# Mutating a nanobody against a cyclophilin-like fold protein

The target is a cyclophilin-like fold protein from Actinomycetes, and the sequence used here may be one domain of it. The binding site spans several strands and loops, combining aromatic side chains with charged ones, mostly acidic.

Target sequence: MVDVTLEEDNPTTRDLLTRLPTTLRLEEFAGREKIGYPSPGLIVEGSPGSDPEDGDLIYFTPWGNIGFYYDASGIDYSEKTIHLGSYDATPDQLAAFDDTDVTIEVVP

The binder is a nanobody (VHH) of 116 residues.

Starting sequence: QLQLVESGGGLVQAGGSLRLSCTASGSVFAMGWFRQGPGKEREFVAVIIVDSGRTYYVDSVKGRFTISRDNAKNTLYLQMNSLKSEDTAVYYCAAEPDEYTREIYWGKGTRVTVSS

Folding the sequences together gives this model.
């Protein structure tokens, strides 16, 4: 189990919250993040961009993926990278998320 | 700037096949396909990461569509089999030239019409 904190109150995080609980297939991307594709894509209008950091949860608008960044080094600010929040995961937990289904849900 | 040229669209009967192509004018980190059906928003179809060869597909096309690349020709392909009427759309080639800026470049699109 990985703790996720939605740190932002923007149209994108509001949309995500309306869909919980939800299940995503997570896969490794570029040696930098684990990604999943919510269906349909999240609302993006009105949500500011970000410069991602390690431990960030983001939504990348062009490909429509949620991302769990673990190596954001060298990634520029982009208005297309919407910051959603942060997550706590050990290296072992991240390694286990390749090609697996995870369920995101609100906990009390 | 990166230029993308699609081809291969057309009219096909349900159950049929088409192969789309997209040639890029320069280096790419990732290439993919999106589509926009009548009265619908543009939706992700598939992407390939050039270096690793890893691919990702929207669920509705898994098992029917195959994305691939010819690296020597800098050309992206989408093999579409078992076509359904809901696959009718303008198909857009998209590419990220590098992993850092997160900029996306788009082709003009190629129309696919699936008749039942």
């Amino acid at each position: 189990m990985v703790d996720v904190t939605l740190e932002e109150d923007n149209p994108t995080t509001r949309d995500l919250l309306t869909r919980l609980p939800t299940t995503l297939r997570l896969e490794e991307f570029a040696g930098r993040e684990k990604i999943g594709y919510p269906s349909p894509g999240l609302i993006v209008e009105g949500s500011p961009g970000s410069d991602p950091e390690d431990g960030d949860l983001i939504y990348f608008t062009p490909w429509g993926n949620i991302g769990f960044y673990y190596d954001a080094s060298g990634i520029d600010y982009s208005e297309k990278t919407i910051h959603l929040g942060s997550y706590d995961a050990t290296p072992d937990q991240l390694a286990a998320f390749d090609d697996t289904d995870v369920t995101i849900e609100v906990v009390p | 700037q990166l230029q993308l040229v699609e081809s291969g669209g057309g009219l096909v009967q349900a159950g049929g096949s088409l192969r789309l192509s997209c040639t890029a004018s320069g280096s790419v980190f990732a290439m993919g396909w999106f589509r926009q059906g009548p009265g619908k928003e543009r939706e992700f179809v598939a992407v390939i990461i050039v270096d690793s060869g890893r691919t990702y597909y929207v669920d509705s096309v898994k098992g029917r569509f195959t994305i691939s690349r010819d690296n020597a020709k800098n050309t992206l392909y989408l093999q579409m089999n078992s076509l359904k009427s809901e696959d009718t759309a303008v198909y857009y080639c998209a590419a990220e030239p590098d992993e850092y800026t997160r900029e996306i470049y788009w082709g003009k699109g190629t129309r696919v019409t699936v008749s039942s």

All structures and effects on binding described here are computed predictions, not laboratory measurements. Residues are numbered sequentially along each chain, without an antibody numbering scheme. Each mutant is made from, and compared with, the working design, meaning the best binder so far.

In the starting complex, binder Phe34, Phe44, Val47, Ala94, Glu96 and Ile104 gather around Trp63, in a target loop. Binder Tyr56 lies against the target's strands, while binder Glu99, Arg102 and Glu103 form salt bridges.

## 1. Glu96Ala and Glu103Gln

For Glu96Ala with Glu103Gln, the model predicts severely impaired binding. Binder Glu96 packs against target Phe60 and hydrogen-bonds to target Trp63, while binder Glu103 pairs with target Lys80. Alanine cannot make that hydrogen bond, and glutamine lacks the charge for a salt bridge. The mutant has no reliably modelled placement on the target, and the loss cannot be assigned to either mutation alone. Both are discarded.

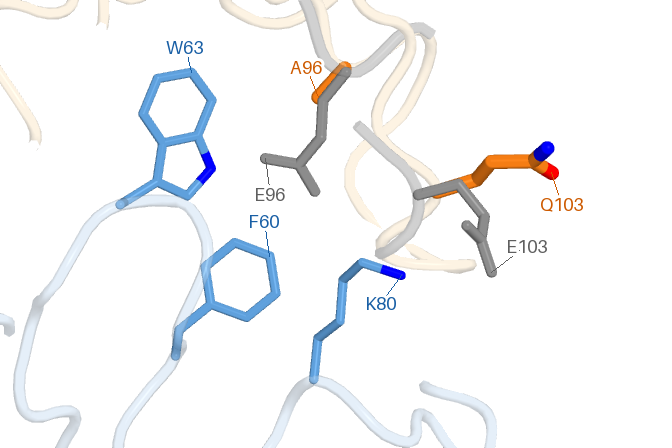
Glu96Ala and Glu103Gln near target Phe60, Trp63 and Lys80, with old side chains gray, new ones orange and target residues blue. Each close-up shows one of several predicted models, with close polar atoms joined by dashes; the discussion ignores those that don't recur across predictions.

## 2. Arg102Ser

Under Arg102Ser, predicted affinity moves downward. Binder Arg102 forms a salt bridge with target Glu33, hydrogen-bonds to target Tyr69 and rests against target Phe60 and Ile75. A short, neutral serine probably cannot replace all of this, although the mutant's position is too uncertain to show what survives. Arginine stays.

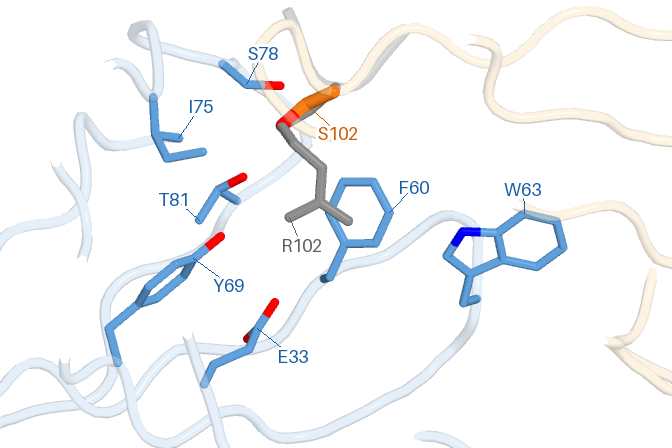
Arg102Ser among target residues including Glu33, Phe60, Tyr69 and Ile75.

## 3. Glu96Asp

The computed outcome of Glu96Asp is weaker engagement of the target. Aspartate keeps the charge but is one methylene shorter, so it may fall short of the indole NH of target Trp63. No dependable complex is available to confirm this, but charge alone appears insufficient. Glutamate is retained.

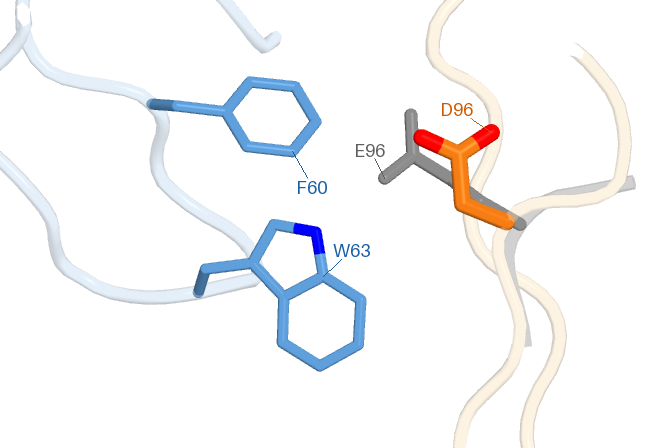
Glu96Asp beside target Phe60 and Trp63.

## 4. Thr101Asp

With Thr101Asp, modelled binding deteriorates. Binder Thr101 only grazes Asp76 and Ser78 in a target loop, so there is little contact to lose. Repulsion between the new carboxylate and target Asp76 is a plausible cause, though the mutant cannot be placed with confidence. Threonine remains.

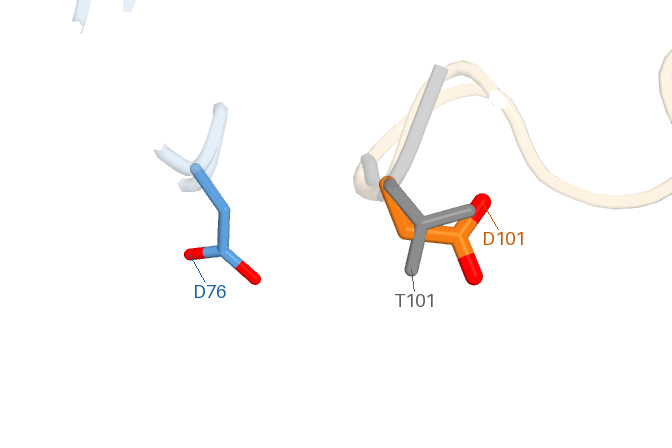
Thr101Asp next to target Asp76.

## 5. Ala94Met

The predicted effect of Ala94Met on binding is favorable. Both side chains contact target Trp63, but the long, flexible methionine probably covers more of the indole ring than a methyl group can. The gain comes even though binder Arg102 loses its packing with target Ile75, and binder Ile104 with target Trp63. Met94 enters the working design.

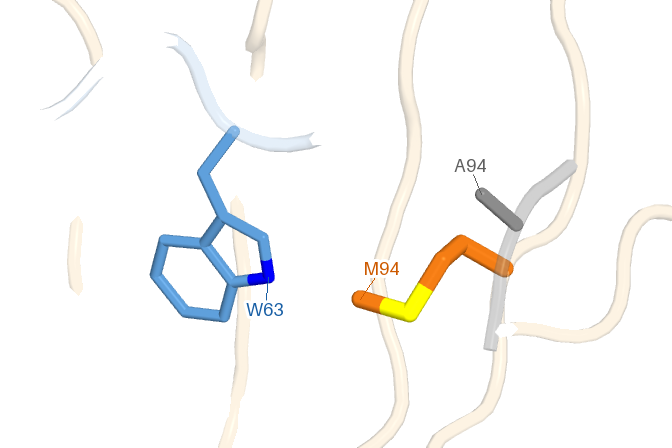
Ala94Met against target Trp63.

## 6. Glu96Trp

Glu96Trp is expected to weaken binding greatly. The new tryptophan lies against target Phe29 and Trp63, but glutamate's hydrogen bond to the latter disappears. Elsewhere, binder Lys62 gains a salt bridge with target Glu27, and binder Tyr56 leaves target Ile35. Together with the aspartate result, this suggests that the position needs a hydrogen-bond acceptor of suitable reach, for which aromatic bulk is no substitute. Binder Glu96 stays.

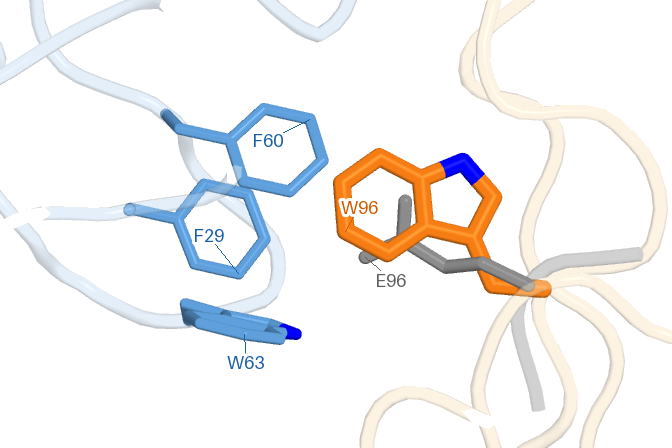
Glu96Trp with target Phe29, Phe60 and Trp63.

## 7. Val47Thr and Tyr100Met

For Val47Thr with Tyr100Met, the model predicts impaired binding. Binder Thr47 still meets target Trp63, but has a hydroxyl where valine has a methyl. Binder Met100 keeps tyrosine's contact with target Gly74 and its backbone hydrogen bond with target Asp76, and also reaches target Arg32 and Ile75. Binder Ala30 gains contact with target Trp63, while binder Tyr56 loses target Phe29 and Ile35. Polarity beside the tryptophan may be the cost, but neither mutation is tested alone. Neither is kept.

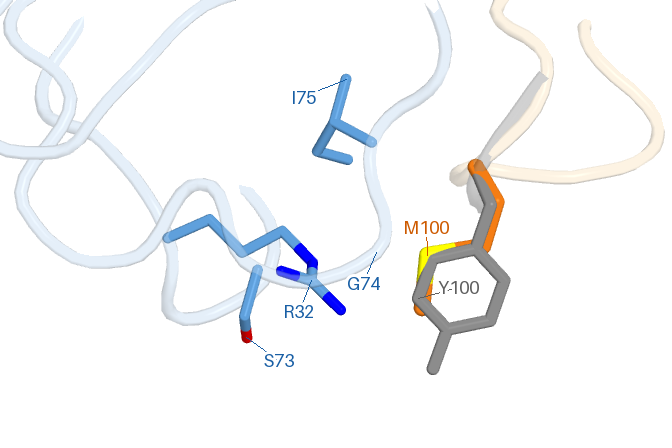
Tyr100Met near target Arg32, Ser73, Gly74 and Ile75.

## 8. Thr101Ser

Under Thr101Ser, predicted affinity hardly moves. Threonine brushes target Asp76, and serine makes similarly faint contact with target Asp76, Tyr77 and Ser78. Contacts shift elsewhere without net benefit; for example, binder Tyr56 moves its hydrogen bond from the backbone of target Glu28 to that of target Ala30. This peripheral position seems to accept either small, neutral side chain. The working design keeps threonine.

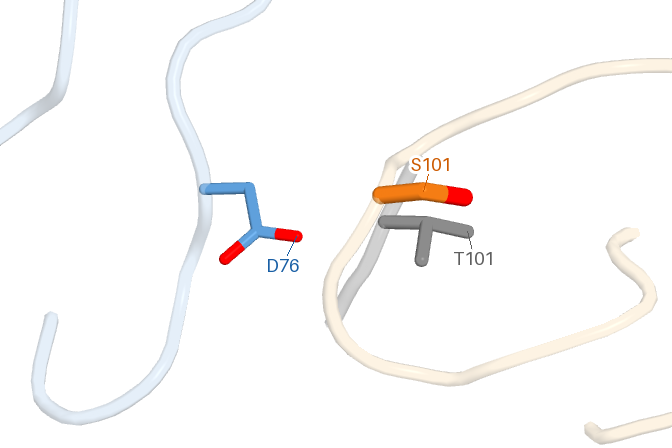
Thr101Ser next to target Asp76.

## 9. Ala30Val and Ile104Val

The computed outcome of Ala30Val with Ile104Val is improved engagement. Binder Ala30 has no consistent target contact, and its replacement only just reaches target Phe29. Binder Val104, one carbon smaller than isoleucine, preserves the packing against target Phe60 and Pro62.

Elsewhere, binder Glu41 gains a hydrogen bond to the backbone of target Gly41, binder Ile49 meets target Ala30, and binder Asp59 pairs with target Arg25, although binder Tyr56 loses target Ile35. The binder may be settling differently on the site, but neither mutation can take sole credit. Both are carried forward.

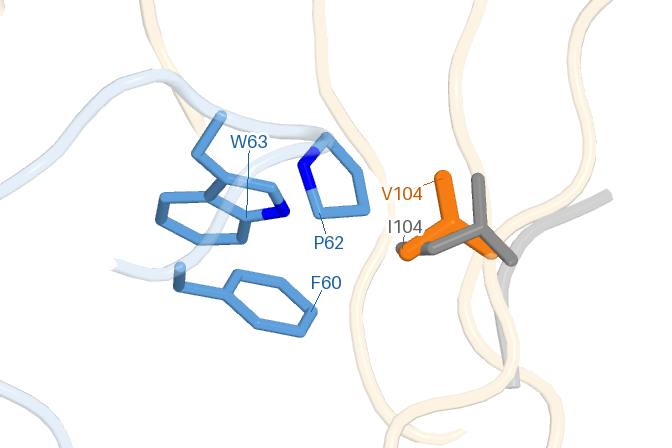
Ile104Val beside target Phe60, Pro62 and Trp63.

## 10. Met94Ala

With Met94Ala, modelled binding deteriorates. Methionine packs against target Trp63, whereas the restored alanine now scarcely reaches it. A salt bridge from binder Glu99 to target Arg32 and a hydrogen bond from binder Arg102 to target Tyr69 return, but do not compensate. The reversal supports the inference that covering the tryptophan matters, and Met94 stays.

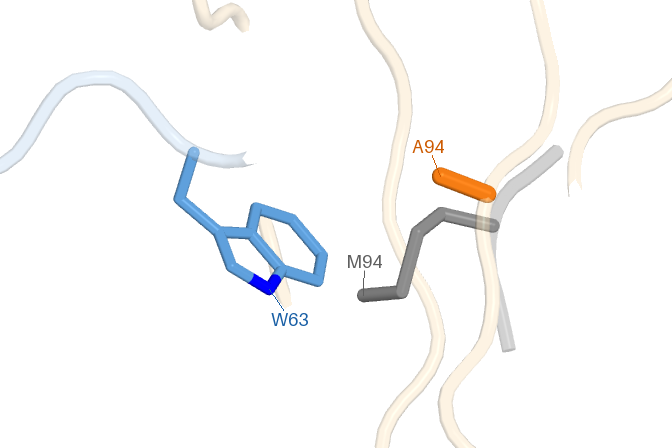
Met94Ala beside target Trp63.

## 11. Tyr56Met

The predicted effect of Tyr56Met is favorable. In the working design, tyrosine rests on target Glu28 and Phe29; methionine instead contacts target Glu27, Phe29 and Ile35. A flexible, nonpolar chain may fit the hydrophobic patch on these strands better than a rigid ring. Binder Glu99 also pairs with target Arg32, which no longer lies close to the like charge of binder Arg102. Met56 joins the working design.

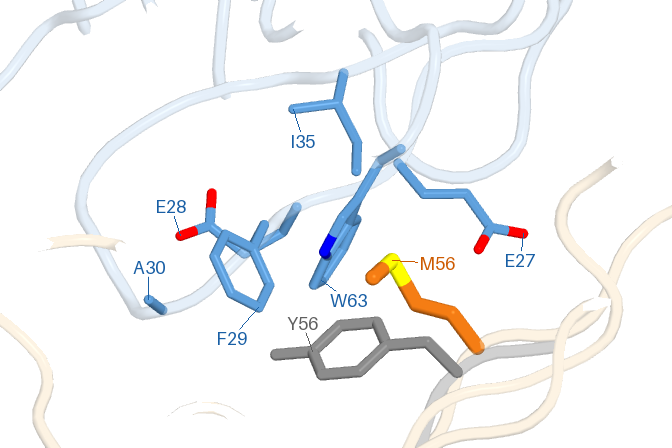
Tyr56Met among target residues including Glu27, Glu28, Phe29 and Ile35.

## 12. Glu99Leu

Glu99Leu is expected to weaken binding. Glutamate both packs against target Arg32 and forms a salt bridge with it, while leucine offers only a hydrogen bond from its backbone. Binder Arg102 again approaches that target arginine. Exchanging an attractive charge pair for a repulsive one probably explains the loss, and binder Glu99 is retained.

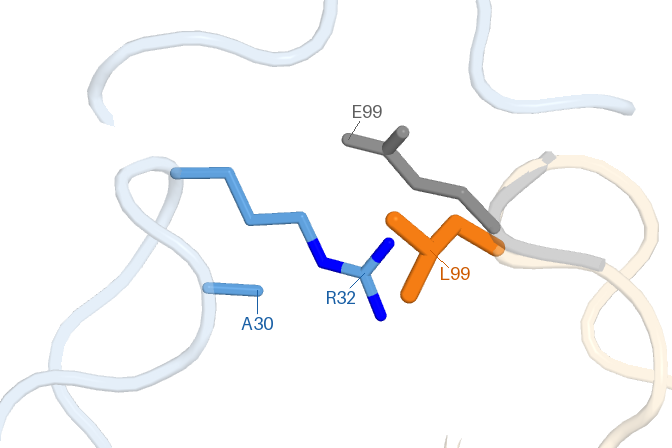
Glu99Leu near target Ala30 and Arg32.

## 13. Tyr100Leu

For Tyr100Leu, the model predicts essentially unaltered binding. Leucine preserves the contact with target Gly74 and the backbone-to-backbone hydrogen bond with target Asp76. It adds packing with target Ile75, while binder Glu99 loses packing with target Arg32. The aromatic ring appears dispensable, perhaps because the main chain supplies the hydrogen bond. With no clear gain, tyrosine stays.

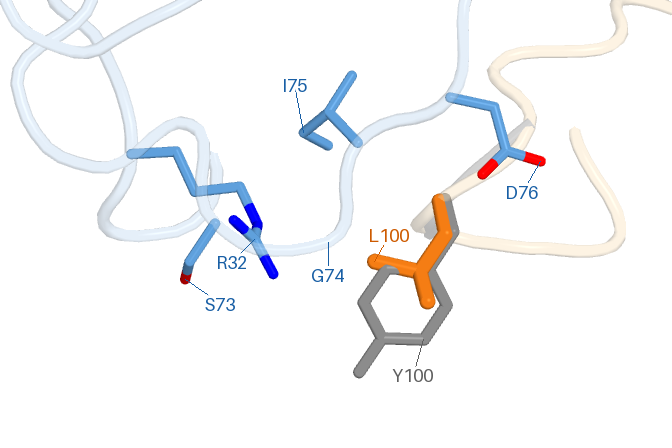
Tyr100Leu with target Arg32 and the stretch from Ser73 to Asp76.

## 14. Met94Gly

Under Met94Gly, predicted affinity falls sharply. Glycine has no side chain and makes only marginal contact with target Trp63; it may also loosen the binder's backbone. Binder Phe29 and Val30 gain packing, but binder Glu41, Ile49 and Asp59 lose their respective contacts with target Gly41, Ala30 and Arg25. Across methionine, alanine and glycine, the predictions seem to follow the nonpolar surface offered to the tryptophan. Methionine is kept.

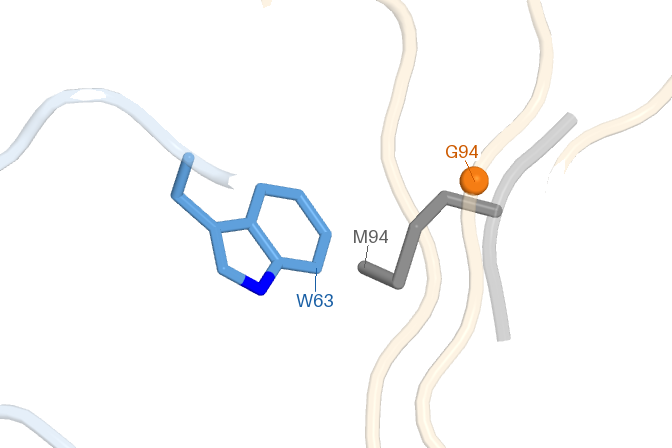
Met94Gly beside target Trp63.

## 15. Val104Lys

The computed outcome of Val104Lys is a large loss of engagement. Valine sits against target Phe60 and Pro62, a nonpolar surface that offers lysine no countercharge. The cost of burying a charge, or of accommodating a longer chain, is a likely cause, though the mutant yields no trustworthy complex to inspect. Valine remains.

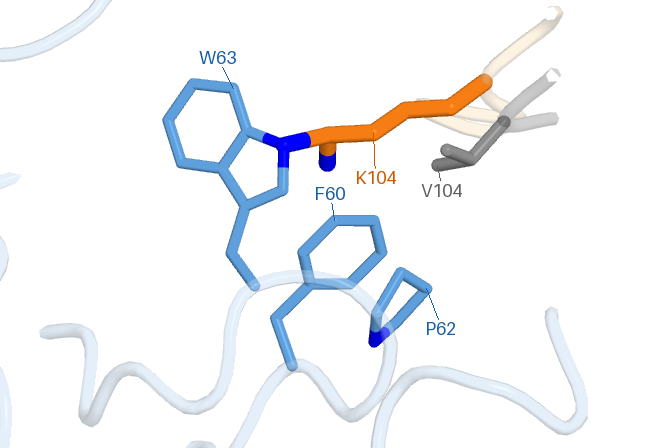
Val104Lys near target Phe60, Pro62 and Trp63.

## 16. Arg102Ser

With Arg102Ser, now made in the current working design, modelled binding again deteriorates. This time the contacts can be read: serine still touches target Phe60, but the salt bridge to target Glu33 is gone. Binder Lys62 also comes near the like charge of target Arg25. The missing salt bridge would account for the loss in both backgrounds, and arginine stays.

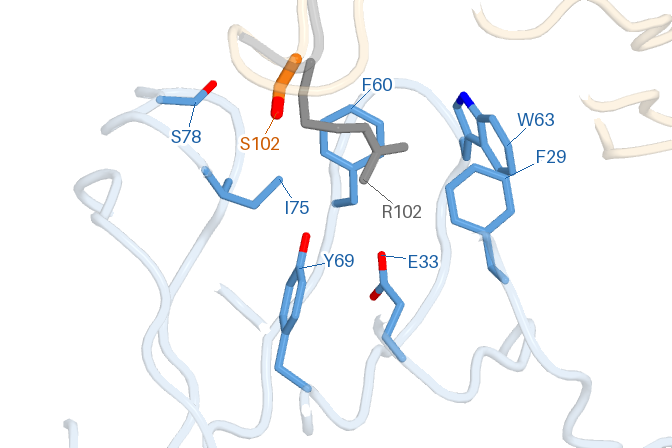
Arg102Ser among target residues including Phe29, Glu33, Phe60 and Tyr69.

## The final design and what the target wants

The best design carries Ala30Val, Tyr56Met, Ala94Met and Ile104Val. It is predicted to bind far better than the starting nanobody, and its interface is modelled with confidence.

Final sequence: QLQLVESGGGLVQAGGSLRLSCTASGSVFVMGWFRQGPGKEREFVAVIIVDSGRTMYVDSVKGRFTISRDNAKNTLYLQMNSLKSEDTAVYYCMAEPDEYTREVYWGKGTRVTVSS

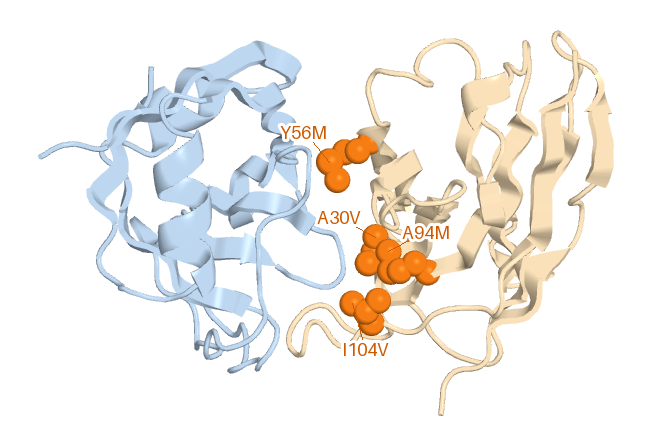
The whole final complex, with the target pale blue, the binder pale orange and side chains that differ from the start as orange spheres.

The predictions favor a binder that surrounds target Trp63 with nonpolar side chains while supplying a hydrogen-bond partner. Binder Phe34, Val47 and Met94 provide the packing, and binder Glu96 provides the acceptor. They also favor a flexible hydrophobic residue at binder position 56, against target Phe29 and Ile35, and a branched aliphatic one at position 104, against target Phe60 and Pro62.

Around this core, they favor complementary charges: binder Glu99 for target Arg32, and binder Arg102 for target Glu33. Binder position 100 tolerates tyrosine or leucine, and position 101 threonine or serine. The binder changes predicted to do harm are shrinking residue 94, shortening Glu96 or replacing it with a bulky aromatic, removing the charge at 99 or 102, and introducing an acid at 101 or a lysine at 104.